Mutating a nanobody against NrdH

The target is the glutaredoxin-like protein NrdH from Microbacterium.

Target sequence: MSLPSHLTAPPSGDITVWTKPSCVQCTAVKRRLTEAGVPFTERDLTAEEHESDLEYFRKLGYRSAPITAHGAVAVPGFVPAEIDRIIAAWRAEKDAEVGA

Starting nanobody, numbered sequentially along the chain: QVQLVESGGGLVQAGGSLRLSCAASGYIDSIVFMGWFRQAPGKEREGVAAMDLSGDDTLYADSVKGRFTISRDKGKNTVYLQMDSLKPEDTATYYCAAVQRDRNRVARFHWGQGTQVTVSS

Backbone model:
């Protein structure tokens, strides 16, 4: 059994939003990131290639999308305060990188 | 805050064994996973083994199955990695990791500083 992707590579500065089809809260998370000018990778949590990730999230008590991951943090659902913390952390990393 | 301290690394000849330890301290309530990652020179960090502390389920990378065993002390947040039949390609810095879930169900990943394992041919 392969390790899930959260356990196969350490958390990075990239943002991943785990989604599912017809998901209102997923749209809310993506909109908030897009309006903040923050890039992210979208992954379909229902895809067969992500079965290990789904099982891992279930063990964390996360039963459905969205799940937003950045660095050492994963946030289930649409929790504006936590999404905003992810946005701030991403911006701080970019400011340090480009000298803004 | 959670702190993780690894120990047990060293230099060993191919075919040999080492046992790594990782002790978790600080605010250790709600740790749901502990495990090990490794990073070889010039390579990305990769997962090695993990343990689901709620059910004591174990997961292994295919490259280490049958050679490495993750375990823990009951009643303590200390995990071990028994590494047998070591090969030169196991040479890496080994990092302990823990996943903690807070009251808002946010998962947070914690890392140790790593311990060096060198396997000579």
């Amino acid at each position: 059994m392969s390790l899930p992707s959260h356990l196969t590579a350490p958390p990075s500065g990239d943002i991943t939003v785990w989604t599912k089809p017809s998901c209102v809260q997923c749209t809310a998370v993506k909109r908030r990131l897009t309006e903040a000018g923050v890039p992210f990778t979208e992954r379909d949590l229902t895809a067969e290639e992500h079965e290990s990730d789904l099982e891992y999230f279930r063990k964390l008590g996360y039963r459905s999308a969205p799940i937003t991951a950045h660095g050492a943090v994963a946030v289930p659902g649409f929790v504006p305060a936590e999404i905003d913390r992810i946005i701030a952390a991403w911006r701080a990393e970019k400011d340090a990188e480009v000298g803004a | 805050q959670v702190q993780l301290v690894e120990s047990g690394g060293g230099l060993v000849q191919a075919g040999g064994s080492l046992r790594l330890s990782c002790a978790a301290s600080g605010y250790i309530d709600s740790i749901v996973f502990m495990g090990w990652f490794r990073q070889a020179p010039g390579k990305e960090r990769e997962g090695v083994a993990a343990m689901d502390l709620s059910g004591d389920d174990t997961l292994y990378a295919d490259s280490v199955k049958g050679r490495f065993t993750i375990s823990r002390d009951k009643g303590k947040n200390t995990v071990y990695l028994q590494m047998d039949s070591l090969k030169p390609e196991d040479t890496a810095t080994y990092y302990c990791a823990a996943v903690q879930r807070d009251r808002n169900r946010v998962a947070r990943f914690h890392w140790g500083q790593g311990t060096q394992v060198t396997v000579s041919s």

All structures and binding outcomes here are predictions, with no affinity measurements behind them.

What does R101W+F109D do in the nanobody's CDR3? Computed binding goes down. In the starting design, our template, Arg101 lies against the target's Leu60 and hydrogen-bonds to its backbone, while Phe109 rests on the target's Leu7 and Ala72. The variant cannot be placed reliably on NrdH. A charged aspartate probably suits that nonpolar patch poorly, but the bulky tryptophan could also be responsible.

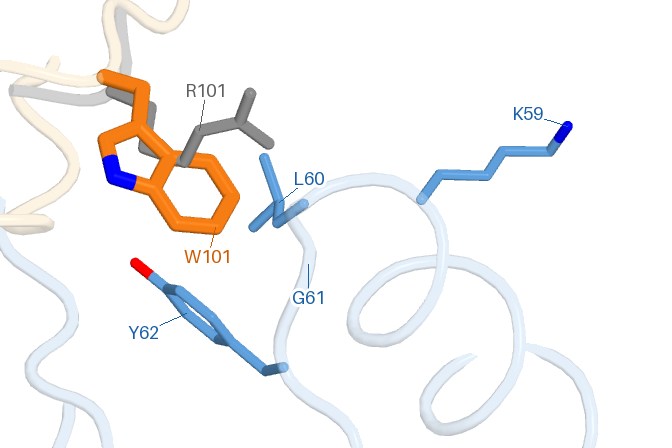
R101W, overlaid on the template's pose, is shown near target Leu60 and Tyr62, with the old side chain gray, the new one orange and target residues blue. Here and below, any dashes link polar atoms that lie close in one sampled model; the discussion ignores those that don't recur across predictions.

What about F109Y alone? It is predicted to be neutral, so the template stays. Tyrosine keeps the contacts with target Leu7 and Ala72, including the backbone hydrogen bond to Ala72. It also reaches the target's Pro11 and hydrogen-bonds to its Tyr56, without evident benefit.

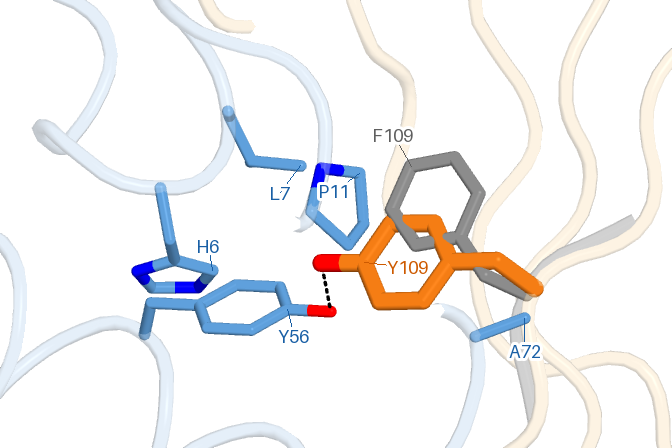
F109Y is shown among target Leu7, Pro11, Tyr56 and Ala72.

How does F33I+A50V, in CDR1 and CDR2, fare? Computed binding is about the same. Phe33 touches target Tyr56, Lys59 and Leu60; isoleucine gives up Lys59, which the binder's Leu59 picks up, perhaps compensating. Position 50 only grazes target Leu3, whether it is alanine or valine.

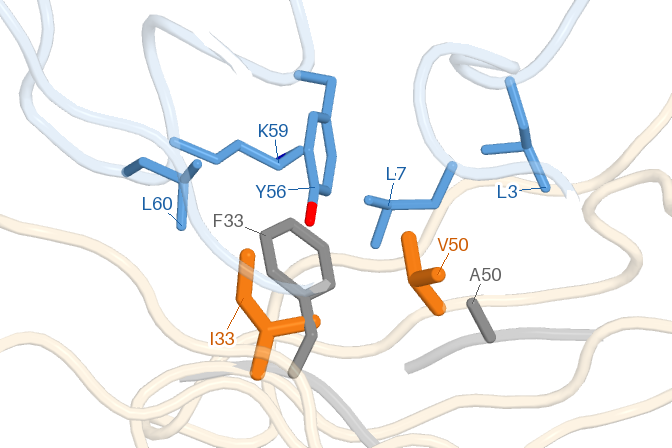
F33I+A50V is shown with target Leu3, Tyr56, Lys59 and Leu60.

What happens with V99K in CDR3? The mutation is computed to be unfavorable. Val99 sits at the edge of contact with target Tyr56 and Leu60, and the lysine design has no dependable bound model. A long, charged side chain may be hard to accommodate beside these largely nonpolar residues.

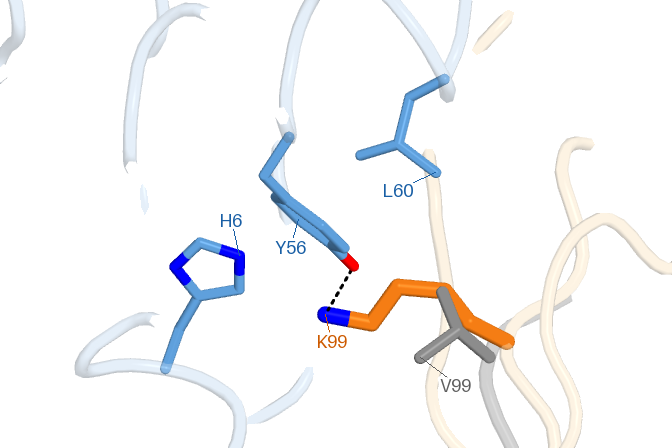
V99K is shown near target His6, Tyr56 and Leu60.

Does D57N+F109Y change anything? Computed binding holds roughly level. In CDR2, Asp57 forms a salt bridge with target Lys59, whereas uncharged Asn57 makes no lasting contact. Tyr109 again hydrogen-bonds to target Tyr56, and the binder's Trp111 loses target Pro11. Since F109Y alone is neutral, this salt bridge appears dispensable here.

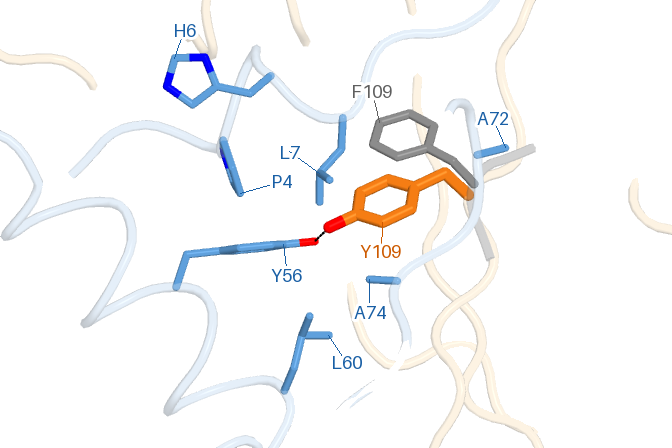
F109Y is shown beside target Leu7, Tyr56 and Ala72.

What is the effect of V99L+R101N? This design is expected to be a weaker binder, and its position on the target is uncertain. Leucine adds bulk near target Tyr56 and Leu60, while asparagine may be too short to reach the Leu60 backbone as Arg101 does. Either could account for the decline.

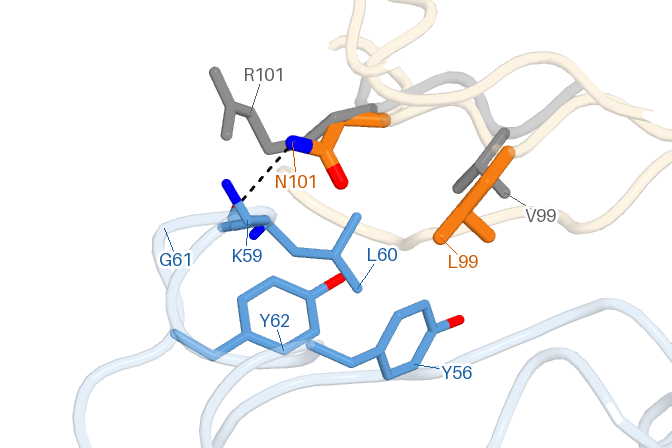
V99L+R101N is shown with target Tyr56, Leu60 and Tyr62.

How does D52T+V106T compare with the template? The pair is predicted to be neutral. Thr52 loses the salt bridge from Asp52 to target Lys59, and the more polar Thr106 only brushes target Val75 and Glu82, where valine packs. In the framework, Asp62 gains a hydrogen bond to the backbone of target Met1, Trp111 meets target Ala72, and Phe37 leaves target Leu7. These shifts may offset one another.

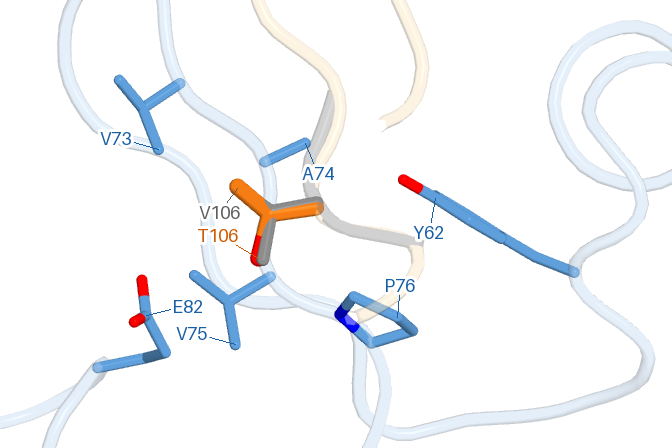
V106T is shown near target Val75, Pro76 and Glu82.

What follows from D52R+R101S? Computed binding is essentially unchanged, and the starting design remains the template. Arg52 cannot form a salt bridge with target Lys59, but lies against it and hydrogen-bonds to its backbone. Ser101 loses the hold that arginine has on target Leu60. Elsewhere, binder Leu59 and Asp62 reach target Lys59 and Met1 respectively, while binder Phe33 loses target Tyr56. Arg101 seems replaceable, at least in this combination.

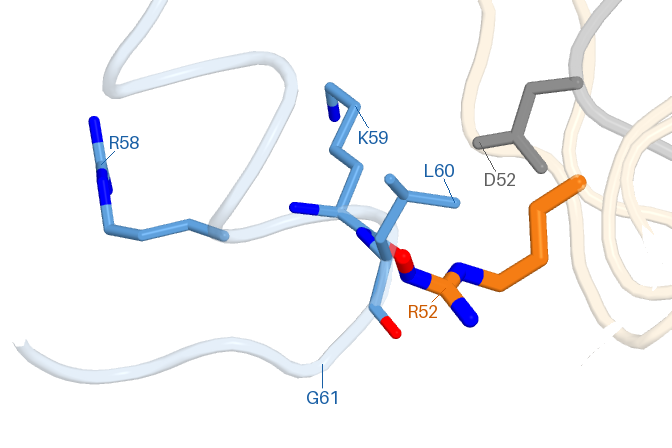
D52R is shown beside target Arg58, Lys59 and Leu60.

What does V106I+A107H bring? It is predicted to be deleterious, and no trustworthy complex emerges. In the template, Val106 contacts target Val75 and Glu82, and the Ala107 backbone hydrogen-bonds to target Tyr62 and Ala74. Backbone pairing requires a close approach, which larger side chains might obstruct, although neither mutation is tested alone.

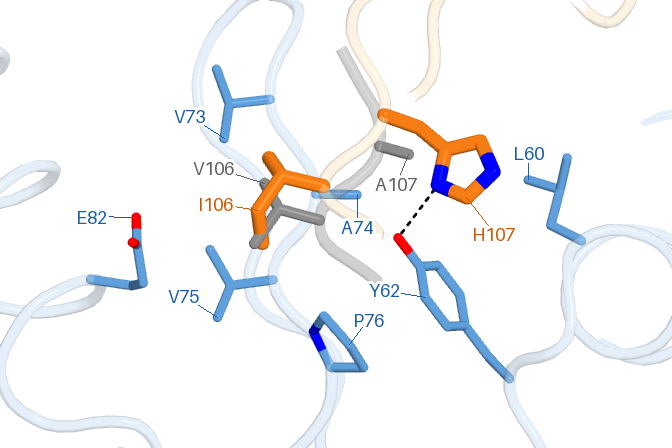
V106I+A107H is shown with target Tyr62, Ala74, Val75 and Glu82.

How does F33M perform? Computed binding goes up, and this design becomes the template. Methionine touches the same target residues as phenylalanine: Tyr56, Lys59 and Leu60. Around it, binder Leu59, Val99 and Ala107 gain packing against target Lys59, Leu60 and Tyr62 respectively, while binder Phe37 and Arg101 stop packing against target Leu7 and Leu60. A flexible, unbranched side chain may let the surfaces settle together better than phenylalanine or isoleucine does.

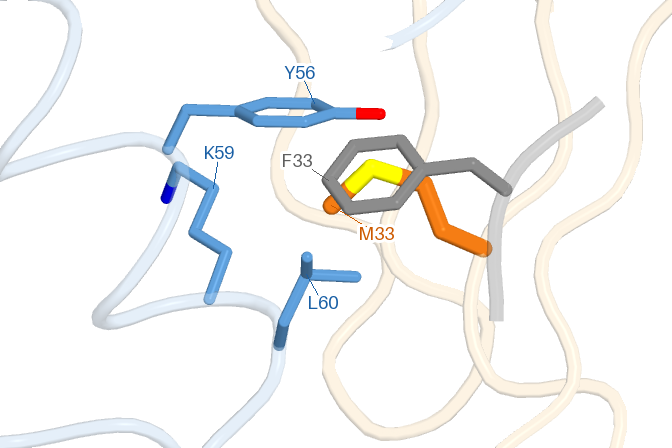
F33M is shown against target Tyr56, Lys59 and Leu60.

What does R108N do to this template? The design is expected to be a weaker binder. Arg108 in CDR3 forms a salt bridge with target Glu82, which short, neutral asparagine cannot reproduce. That loss may contribute, but the variant's placement is too uncertain to show what else changes.

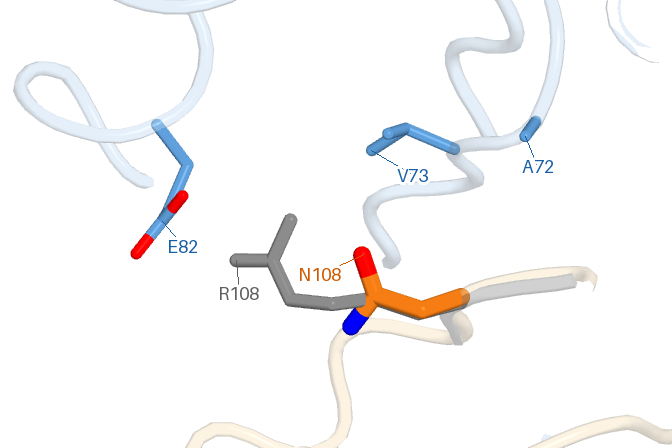
R108N is shown near target Ala72, Val73 and Glu82.

And V99L+R101L? Computed binding goes down, with no reliable bound arrangement. In the template, Val99 now rests on target Leu60 and Arg101 hydrogen-bonds to that residue's backbone. Every design that enlarges position 99 has fared worse, which suggests limited room, though V99L always comes with a second mutation.

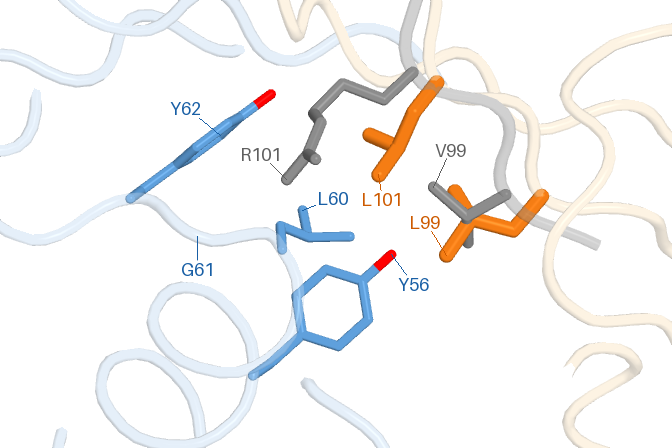
V99L+R101L is shown with target Tyr56, Leu60 and Tyr62.

How does R108W fare? It is computed to be unfavorable. Tryptophan is large, like arginine, but has no charge to pair with target Glu82. The model does not settle on a binding position, so all we can infer is that bulk alone does not replace arginine.

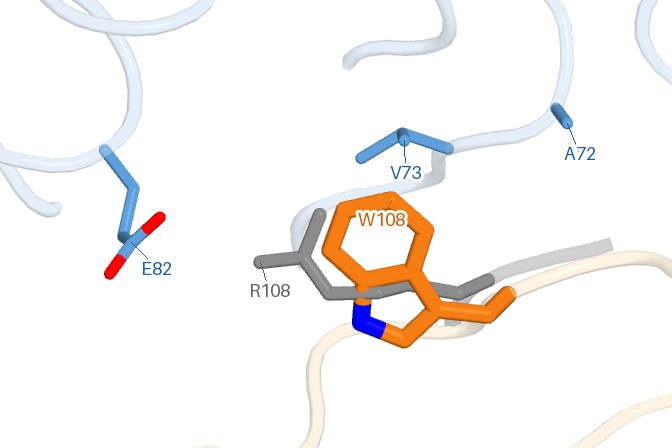
R108W is shown beside target Ala72, Val73 and Glu82.

What happens with R101L+R108T? The pair is predicted to be beneficial and is carried into the template. Leu101 trades the hydrogen bond to target Leu60 for packing against target Tyr62, whose aromatic ring suits a nonpolar partner. Thr108 gives up the Glu82 salt bridge and only skims target Ala72. Packing also lapses between binder Phe37 and target Thr8, and between binder Ala107 and target Tyr62.

The salt bridge therefore seems not to be essential, and the decline with V99L+R101L may owe more to Leu99. Still, neither new mutation can take the credit alone, and the contacts do not explain why threonine is tolerated here when asparagine and tryptophan on their own are not.

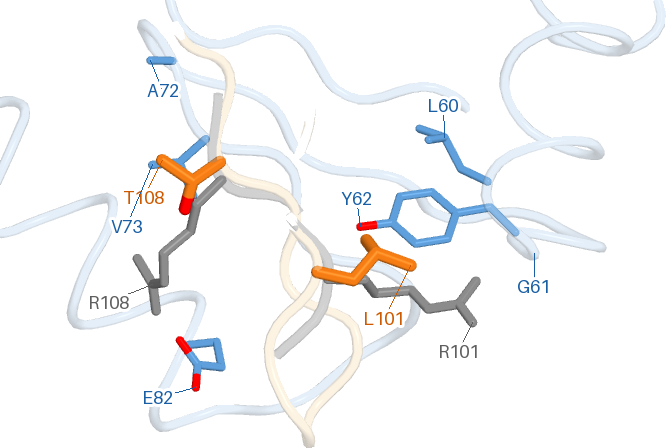
R101L+R108T is shown with target Leu60, Tyr62, Ala72 and Glu82.

What is the effect of D52T+D57E in CDR2? This design is expected to be a stronger binder and takes over as the template. Asp52 no longer has a stable contact by this stage, whereas Thr52 lies against target Lys59. Glu57 keeps the salt bridge to that lysine and also packs along it, and framework Arg45 gains contact with target Ala9. Together, threonine's methyl group and glutamate's extra length plausibly engage the lysine's hydrocarbon stem while its charge stays paired.

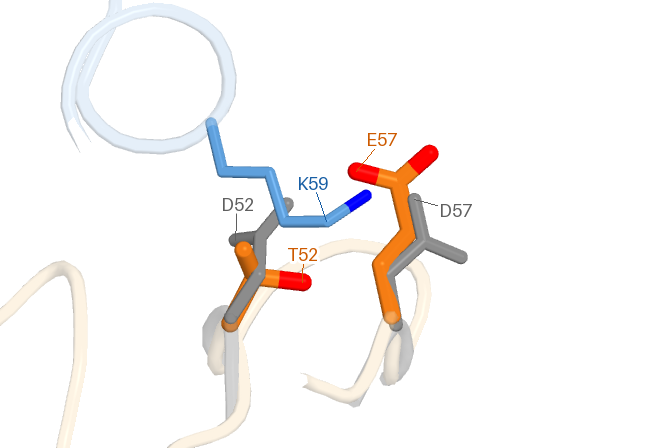
D52T+D57E is shown around target Lys59.

What does F109I do? Computed binding goes down, so phenylalanine stays. Isoleucine preserves the packing and backbone hydrogen bond with target Ala72 but loses target Leu7. Binder Leu101 and Trp111 also come away from target Tyr62 and Ala72 respectively, and binder Asp102 ends up near the like charge of target Glu82. Given that tyrosine is tolerated, an aromatic ring probably spans this patch better.

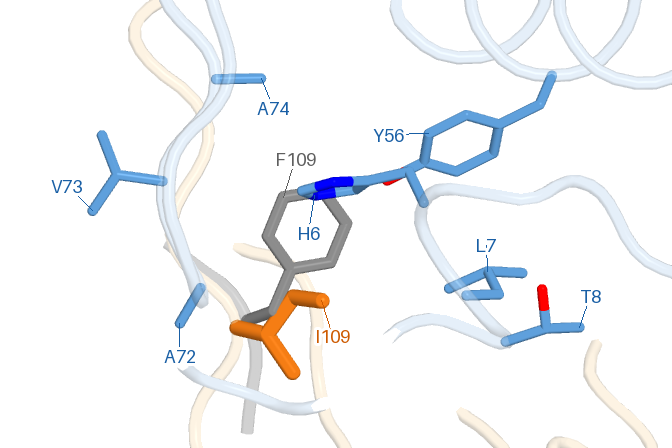
F109I is shown among target Leu7, Tyr56 and Ala72.

The best design overall carries F33M+D52T+D57E+R101L+R108T. It is predicted to bind far better than the starting nanobody, with moderate confidence in the modelled interface.

Its sequence is: QVQLVESGGGLVQAGGSLRLSCAASGYIDSIVMMGWFRQAPGKEREGVAAMTLSGDETLYADSVKGRFTISRDKGKNTVYLQMDSLKPEDTATYYCAAVQLDRNRVATFHWGQGTQVTVSS

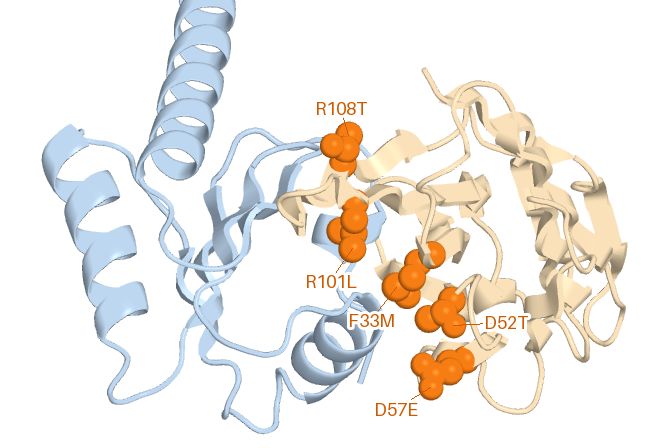
The whole final complex is shown with the target pale blue, the binder pale orange and the side chains that differ from the start as orange spheres.

What does NrdH want from a binder? Along the target helix bearing Tyr56, Lys59 and Leu60, the predictions favor a flexible methionine at binder position 33, a compact valine at 99 and a nonpolar leucine at 59, with Thr52 and acidic Glu57 together against the lysine. In CDR3 they favor Leu101 on target Leu60 and Tyr62, in combination with Thr108, and an aromatic ring at 109 over target Leu7 and Ala72. Modestly sized Val106 and small Ala107 sit where the loop meets the target's strand, and the backbones of binder residues 107 and 109 pair with target Ala74 and Ala72. Binder Arg105 holds target Gly61 and Tyr62, while framework Phe37, Arg45, Asp62 and Trp111 engage the target's N-terminal stretch.

The predictions disfavor lysine at 99, a nonaromatic residue at 109, and asparagine or tryptophan alone at 108. Less certainly, because the evidence comes from paired mutations, they also argue against leucine at 99 and extra bulk at 106 and 107.